Biochemist: A methionine on one of the target's helices stands out, ringed by side chains from two helices of a 90-residue minibinder. The target is bacterial chloramphenicol O-acetyltransferase.

The target sequence: MDQTVKFTPLDMQTWPRGQMFYYFSKMAPTGYSLTVDLDVTAMRTALKHAGIKFFPAYLWLVTRTLQMQKEFKIAELDGQVGCFDTLTPLYAAFHEDDKTFSFMWTEYTDDFMAFYQSYLDNQRRYGGSHGVLAQAGQTPPANAYTISCVPWVSFKHFSVHSYENKPYYLPSVEAGRFYEKDGRIMMPLSITCHHAATDGYHINRFLETLQSEAEAFAEDVPHFRLL

The starting binder: NAILKNRVKNAIFEAKTLMMYLEILEGEAKEEEDRRLAREMRRILEELVRRLERADGMSEEEVRRLLREALAILDEGGAILREQLRKRAQ

This is the structural model for those sequences.
């Protein structure tokens, strides 16, 4: 399926957050992080039973859920503030041989199994490649956001700090090591945002929706065809 | 060019937003140097808005040049506001 990344300009005067956008982008540049636990009990159990890897499902669900609010898709291209219609997950691929990682990306599609197959194809083709980008000579799409996993730590808080002044409005998402709580499997989840694009309201909607999407996804897993 | 028209509208809105914040900080500034900088920057932004409002009569190349100049002016205005906000936090 051929996808074209669309970018729609924002009219900053009619957008209700227009003044606050320039406050947090130009006057008081501000980023923030929030860490919560996601209940992944049903999702992990269903995926394990079906023989489907958890990480690409995690990538797909977060990407799908972020795309539901325009505030997570805001960017600036060639001096134009606007909004992407889709996002591309840019994720870390860890190399066991030297304990480094490379960035990879896989185009999002609404059909999870198509996305899953693309993920596996990319892992097969590029997973052994070292360097900053596993796909040397290629550039991630403009709608790429960072999403990763720190599988060694069940963190209580995680945040990433950039020392660069240039505005970058897309979020980053990090997941931690599963742990058990009251018979449930919990996954720490951190989202880091630019305050020019988002407020706590958007983060809360994302987190609530992600939990419900994870439950719905788990119910769909037994119906997926792996062949 | 609808994209350039949108950039011009957004530049006008940003300039007016910065002027509003500069007026507030001018009124609260403790030092005359800070008041003078805020007044001067507001005058520059007022002239920028007048120039941007005339963009419909300009060629596409002229509009792009004006927008590059506008970006530099708007970034300087933002830097002045950040510094004055930083001083107030001390």
């Amino acid at each position: 399926m051929d996808q074209t990344v669309k970018f729609t300009p924002l009219d900053m005067q009619t957008w209700p957050r227009g003044q606050m956008f320039y406050y947090f982008s130009k006057m008081a540049p501000t980023g923030y992080s929030l860490t919560v636990d996601l209940d992944v009990t049903a999702m992990r159990t269903a995926l394990k039973h079906a023989g489907i890897k958890f990480f690409p499902a995690y990538l797909w669900l977060v990407t799908r859920t972020l795309q539901m609010q325009k505030e997570f898709k805001i960017a600036e291209l060639d001096g134009q503030v606007g909004c992407f219609d889709t996002l591309t997950p840019l994720y870390a691929a860890f190399h066991e041989d030297d304990k480094t990682f490379s960035f990879m990306w896989t185009e999002y599609t609404d059909d999870f199994m198509a996305f899953y197959q693309s993920y596996l194809d990319n892992q097969r083709r590029y997973g052994g490649s070292h360097g900053v980008l596993a796909q040397a000579g290629q550039t991630p799409p403009a709608n790429a956001y960072t999403i990763s996993c720190v599988p060694w730590v069940s963190f209580k808080h995680f945040s990433v700090h950039s020392y660069e002044n240039k505005p970058y409005y897309l979020p980053s998402v990090e997941a931690g090591r599963f742990y058990e709580k009251d018979g449930r499997i919990m996954m720490p989840l951190s989202i880091t945002c630019h305050h020019a694009a988002t407020d706590g309201y958007h983060i809360n909607r994302f987190l609530e929706t992600l939990q419900s999407e994870a439950e719905a996804f788990a119910e769909d897993v037994p119906h997926f065809r792996l062949l | 060019n609808a994209i350039l028209k949108n950039r011009v509208k957004n530049a006008i809105f940003e300039a007016k937003t910065l002027m509003m914040y500069l007026e507030i900080l001018e009124g609260e500034a403790k030092e005359e140097e800070d008041r003078r900088l805020a007044r001067e920057m507001r005058r520059i932004l007022e002239e920028l808005v007048r120039r941007l409002e005339r963009a419909d009569g300009m060629s596409e190349e002229e509009v792009r040049r004006l927008l590059r100049e506008a970006l530099a002016i708007l970034d300087e205005g933002g830097a002045i506001l950040r510094e004055q906000l930083r001083k107030r936090a001390q």

Structural biologist: That is Met27. The binder's helix 1 runs past the target loop around Met12 and along the helix bearing Tyr22, Lys26 and Met27, while its helix 3 meets those last two. All structures and binding effects here are computed, not measured. Each mutant is made from, and compared with, the parent sequence, meaning the best design so far.

Biochemist: Is F13T an upgrade over the starting binder?

Structural biologist: No, it's a predicted downgrade. The binder's Phe13 nestles among the target's Met12, Gln13, Gly18, Gln19 and Tyr22. With threonine, no reliable binding arrangement emerges, probably because it cannot fill the ring's space.

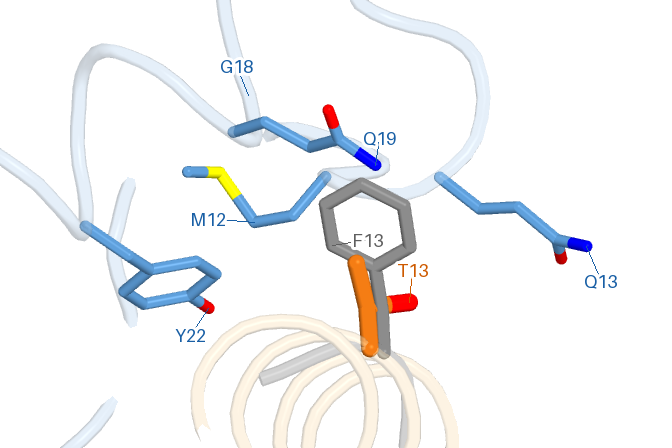
F13T, with the old side chain gray, the new one orange, and target Met12, Gln13, Gly18, Gln19 and Tyr22 blue. Here and below, any dashes link polar atoms that lie close in one sampled model; some don't hold up in repeat predictions, and the text doesn't count them.

Biochemist: Would you expect L81I to help the binder engage the target?

Structural biologist: Yes, it's expected to help, and it enters the parent sequence. Both leucine and isoleucine reach from helix 3 to target Met27, so the contacts alone don't explain the gain.

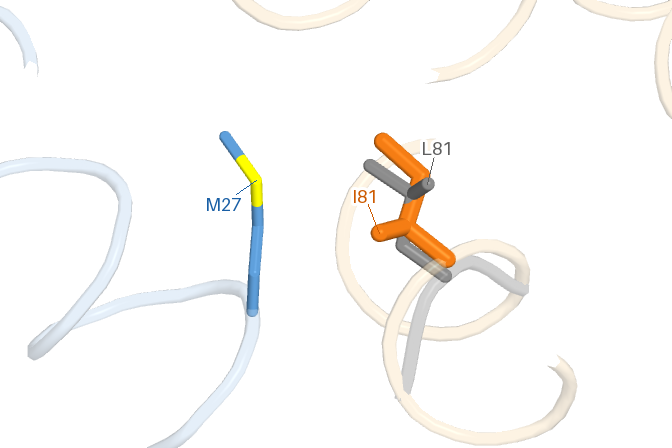
L81I beside target Met27.

Biochemist: Is F13A/E14D a gain or a loss for binding?

Structural biologist: A large predicted loss, with no dependable placement of the binder. Alanine removes the Phe13 ring, and aspartate shortens binder Glu14, which lies against target Tyr22 and forms a salt bridge with Lys26. This mutant can't separate the two effects.

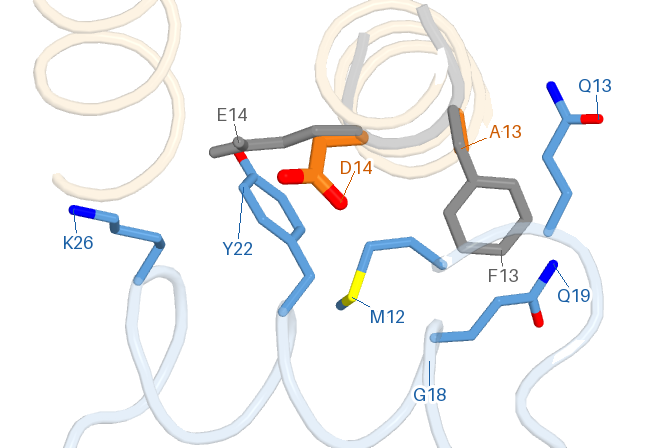
F13A/E14D with target Met12, Gln19, Tyr22 and Lys26.

Biochemist: Is N6D an upgrade over the parent sequence?

Structural biologist: No, it's a steep downgrade in the predictions. Binder Asn6 hydrogen-bonds to the target's Leu10 backbone and to Gln80, whereas the mutant has no convincing fit. Aspartate may put an unwelcome negative charge near target Asp11.

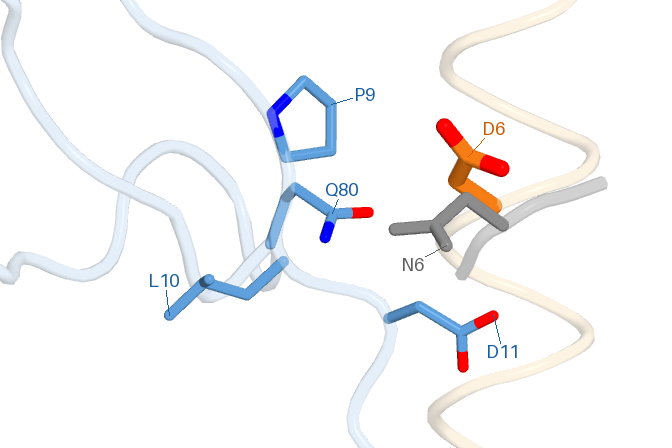
N6D with target Pro9, Leu10, Asp11 and Gln80.

Biochemist: Should T17H help engagement?

Structural biologist: No, it's expected to hinder it badly. Thr17, on the binder's helix 1, rests against target Gln19. With histidine the complex becomes uncertain, perhaps because the ring is too bulky where the two helices meet.

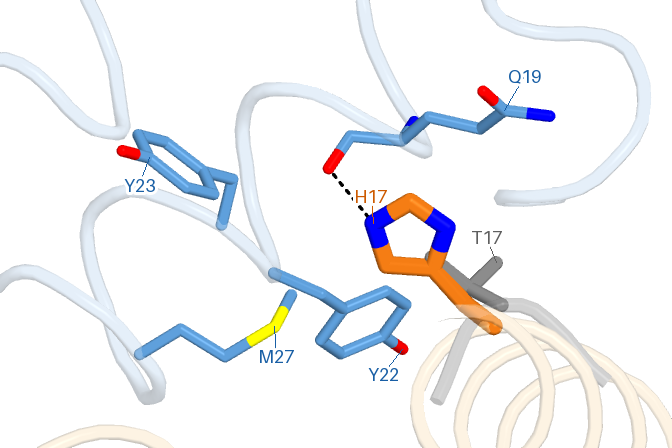
T17H with target Gln19, Tyr22, Tyr23 and Met27.

Biochemist: In your view, is R82W a gain or a loss?

Structural biologist: Seemingly a loss, as modelled. Binder Arg82 touches target Met27 and Pro29 and hydrogen-bonds to the Lys26 backbone. Tryptophan keeps the packing and adds Ala28, while binder Lys9 settles against target Asp11. The hydrogen bond goes, however, and the extra packing apparently doesn't compensate.

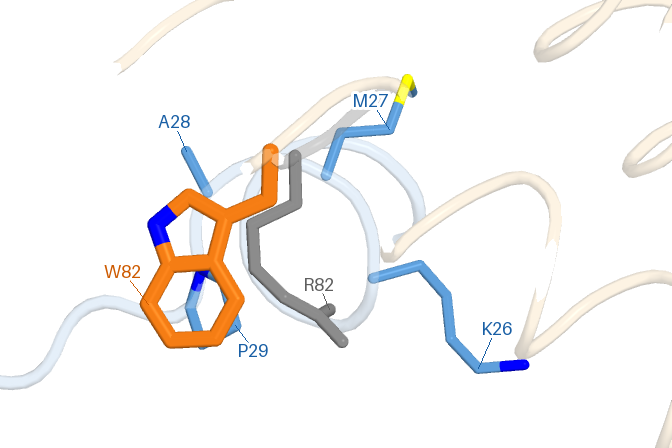
R82W with target Lys26, Met27, Ala28 and Pro29.

Biochemist: Is R82I an upgrade?

Structural biologist: No, it's a major predicted downgrade, leaving no trustworthy bound structure. Isoleucine's side chain cannot make that hydrogen bond either, and it probably also lacks the reach of arginine or tryptophan.

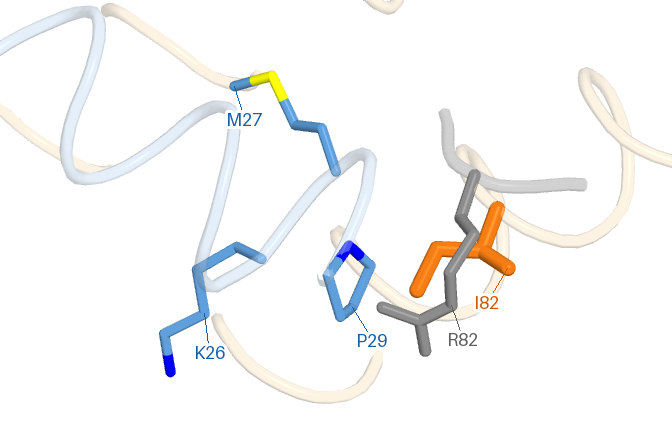
R82I with target Lys26, Met27 and Pro29.

Biochemist: Would you expect G78D to help?

Structural biologist: No, it's predicted to hinder engagement severely. Gly78, on the binder's helix 3, only grazes target Lys26 and Met27, and the mutant can't be placed with confidence. Despite the nearby lysine, partly burying a carboxylate here may cost too much.

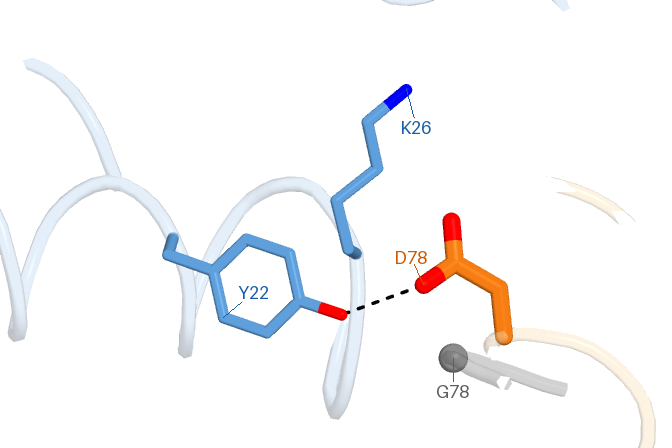
G78D with target Tyr22 and Lys26.

Biochemist: And G78Y, gain or loss?

Structural biologist: A computed gain, and it is carried forward. Tyrosine lies against target Lys26 and Met27, plausibly covering nonpolar surface that glycine leaves open. Binder Met20 also reaches target Gln19. In exchange, the binder gives up Leu18's packing against Met27, Asp75's salt bridge to Lys26 and Arg82's contact with Pro29.

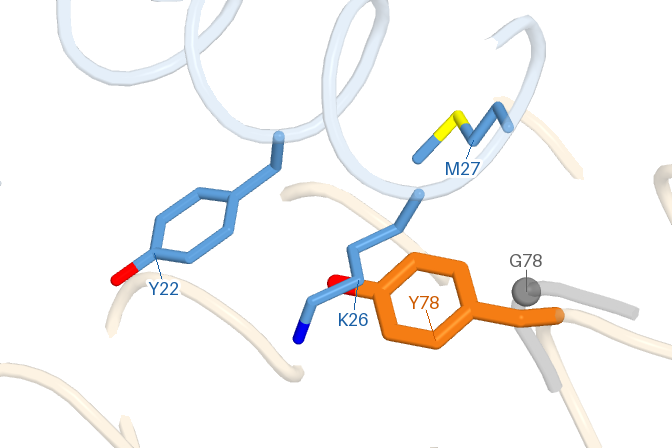
G78Y with target Tyr22, Lys26 and Met27.

Biochemist: Is I3E/L18A an upgrade over that parent sequence?

Structural biologist: Yes, it's a predicted upgrade, and both replacements stay. Before and after, binder position 3 only brushes target Gln80, and position 18 Met27. Elsewhere, binder Arg7 gains a hydrogen bond to the target's Asp78 backbone and binder Leu85 meets Met27, while Met20 leaves target Gln19. The helices may settle differently, but neither replacement can take the credit alone.

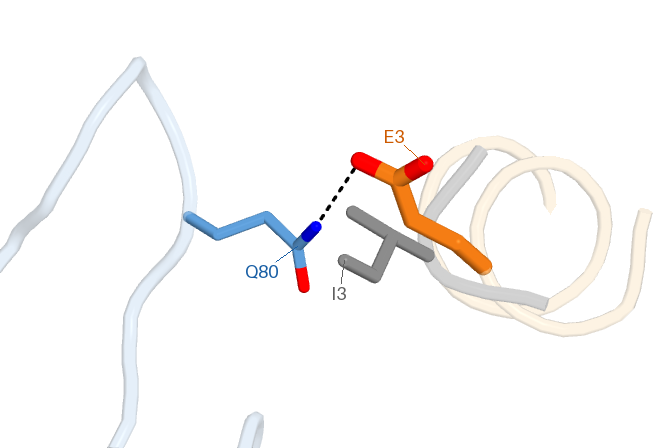
I3E beside target Gln80.

Biochemist: Would F13L help the binder engage?

Structural biologist: No, modelled engagement is far worse. Leucine still touches target Met12, Gln13, Gly18 and Tyr22, but misses Gln19. Binder Lys9 gains a backbone hydrogen bond with target Gln13, and binder Thr17 reaches Met27, without rescuing it. Taken with threonine, this suggests the site needs a broad, flat ring, beyond mere hydrophobicity.

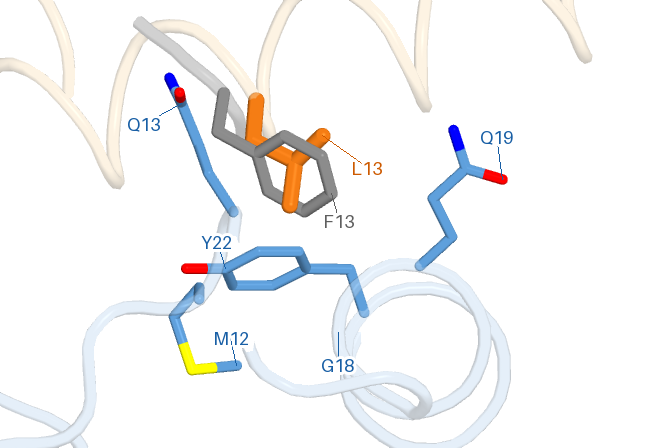
F13L among target Met12, Gln13, Gly18, Gln19 and Tyr22.

Biochemist: Would you call E14R a gain or a loss?

Structural biologist: A heavy loss, by prediction. In this parent sequence Glu14 leans on target Tyr22, and arginine yields no credible complex. Although the earlier salt bridge is absent, target Lys26 remains nearby and might repel a long, positive side chain.

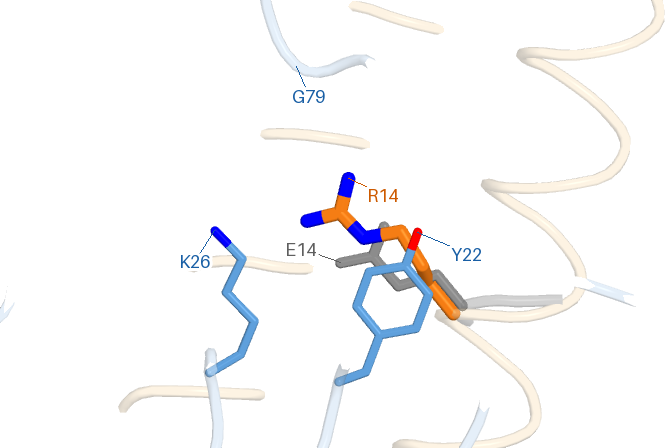
E14R with target Tyr22, Lys26 and Gly79.

Biochemist: Is N6L an upgrade for binding?

Structural biologist: Yes, a computed upgrade, and it joins the parent sequence. Asparagine's hydrogen bond to the target's Leu10 backbone gives way to leucine packing against Pro9 and Asp11. Binder Lys9 also closes against target Asp11 and Gln13. That hydrogen bond thus looks dispensable, which supports charge as the trouble with aspartate.

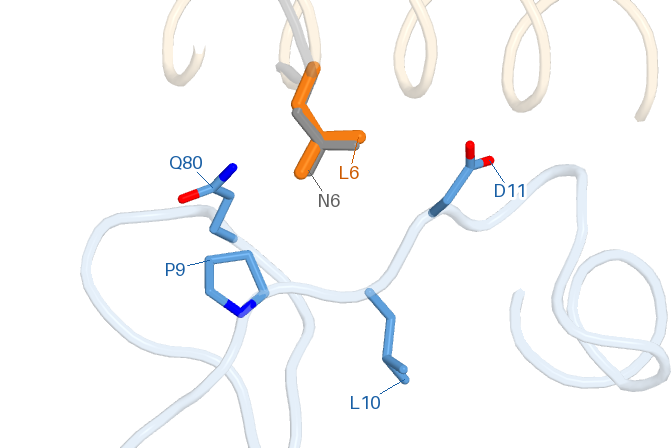
N6L with target Pro9, Leu10, Asp11 and Gln80.

Biochemist: Do you expect L6Y/F13R to help?

Structural biologist: No, it's expected to hinder engagement greatly. The mutant has no well-defined position on the target. It alters both Leu6's contact with the target loop and Phe13's fit between Met12 and Tyr22. A charge in place of the ring is a plausible culprit, but the tyrosine's share is unknown.

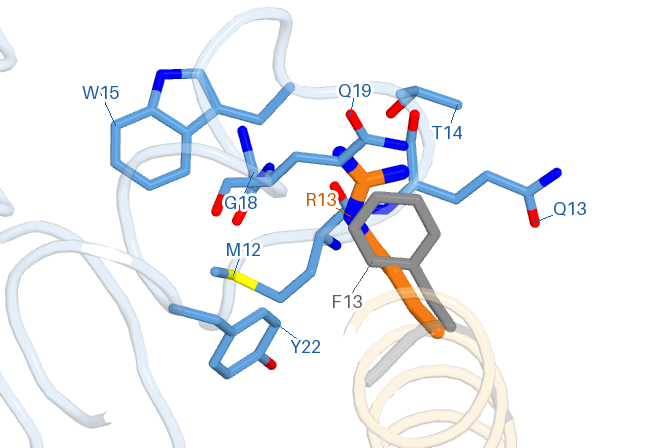
F13R, laid onto the earlier design's pose, with target Met12, Trp15, Gln19 and Tyr22.

Biochemist: Is E3A/Y21V a gain or a loss?

Structural biologist: Seemingly neither; the prediction is a wash, so the parent sequence stays. Binder position 3 still only skims target Gln80. Valine keeps Tyr21's contact with target Met27 but loses Tyr23, which binder Leu85 picks up, possibly compensating.

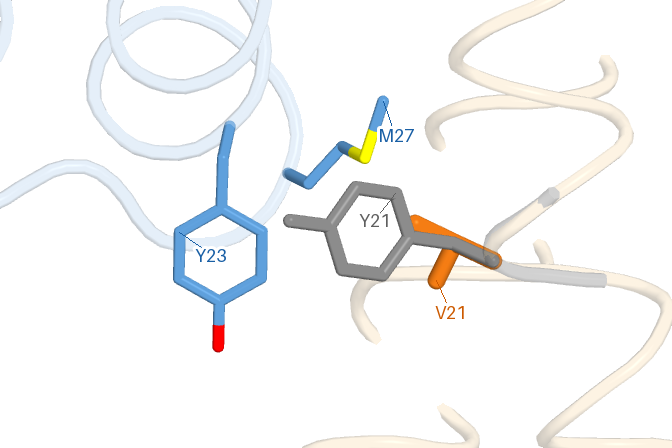
Y21V with target Tyr23 and Met27.

Biochemist: Is E14F an upgrade?

Structural biologist: No, it's a large modelled downgrade. Phenylalanine keeps target Tyr22 and adds Met12, and the binder's Thr17, Ala18 and Tyr21 all gain contacts with Tyr22. But Phe13 loses target Tyr22, Thr17 loses Gln19 and Tyr21 loses Tyr23. The new ring seems to disturb the way helix 1 sits.

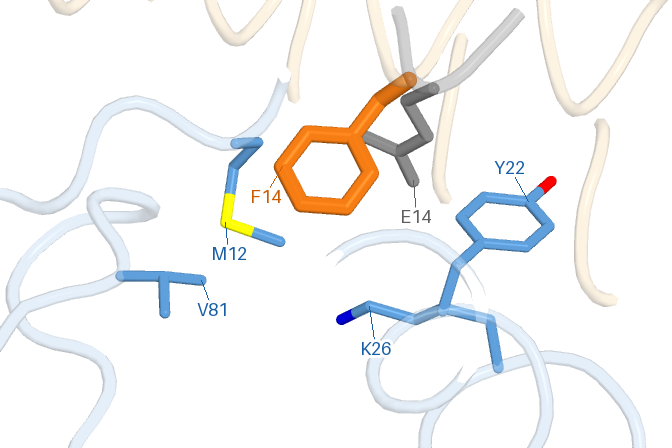
E14F with target Met12, Tyr22, Lys26 and Val81.

Biochemist: Which design comes out best overall?

Structural biologist: The one carrying I3E/N6L/L18A/G78Y/L81I. It is predicted to bind far better than the start, with a confidently modelled interface.

Its sequence: NAELKLRVKNAIFEAKTAMMYLEILEGEAKEEEDRRLAREMRRILEELVRRLERADGMSEEEVRRLLREALAILDEGYAIIREQLRKRAQ

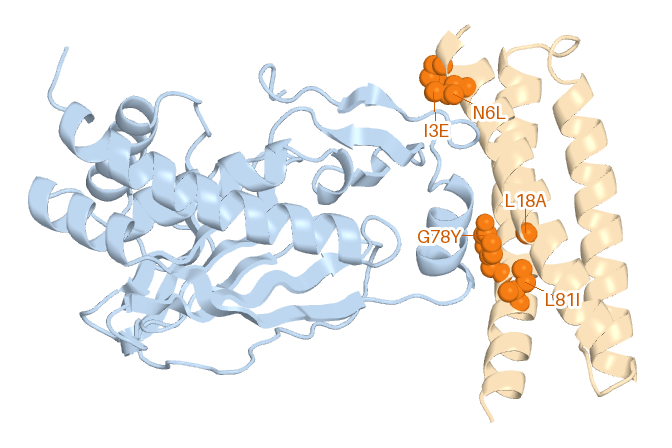
The whole final complex, with the target pale blue, the binder pale orange, and side chains that differ from the start as orange spheres.

Biochemist: So what does this target want from a binder?

Structural biologist: On helix 1, the predictions favor phenylalanine at 13, between target Met12 and Tyr22, with glutamate at 14, a compact threonine at 17 and leucine at 6 against target Pro9. The binder's Arg7 and Asn10 hydrogen-bond to the target backbone and its Lys9 pairs with Asp11, though no mutant tests those three.

On helix 3, they favor enclosing target Met27 with tyrosine at 78, isoleucine at 81 and arginine at 82, which also reaches the Lys26 backbone. Binder positions 3, 18 and 21 look more tolerant, although they change only in pairs.

The predictions argue against aspartate at 6 or 78, smaller side chains at 13, arginine or phenylalanine at 14, histidine at 17, and trading Arg82's hydrogen bond for hydrophobic packing.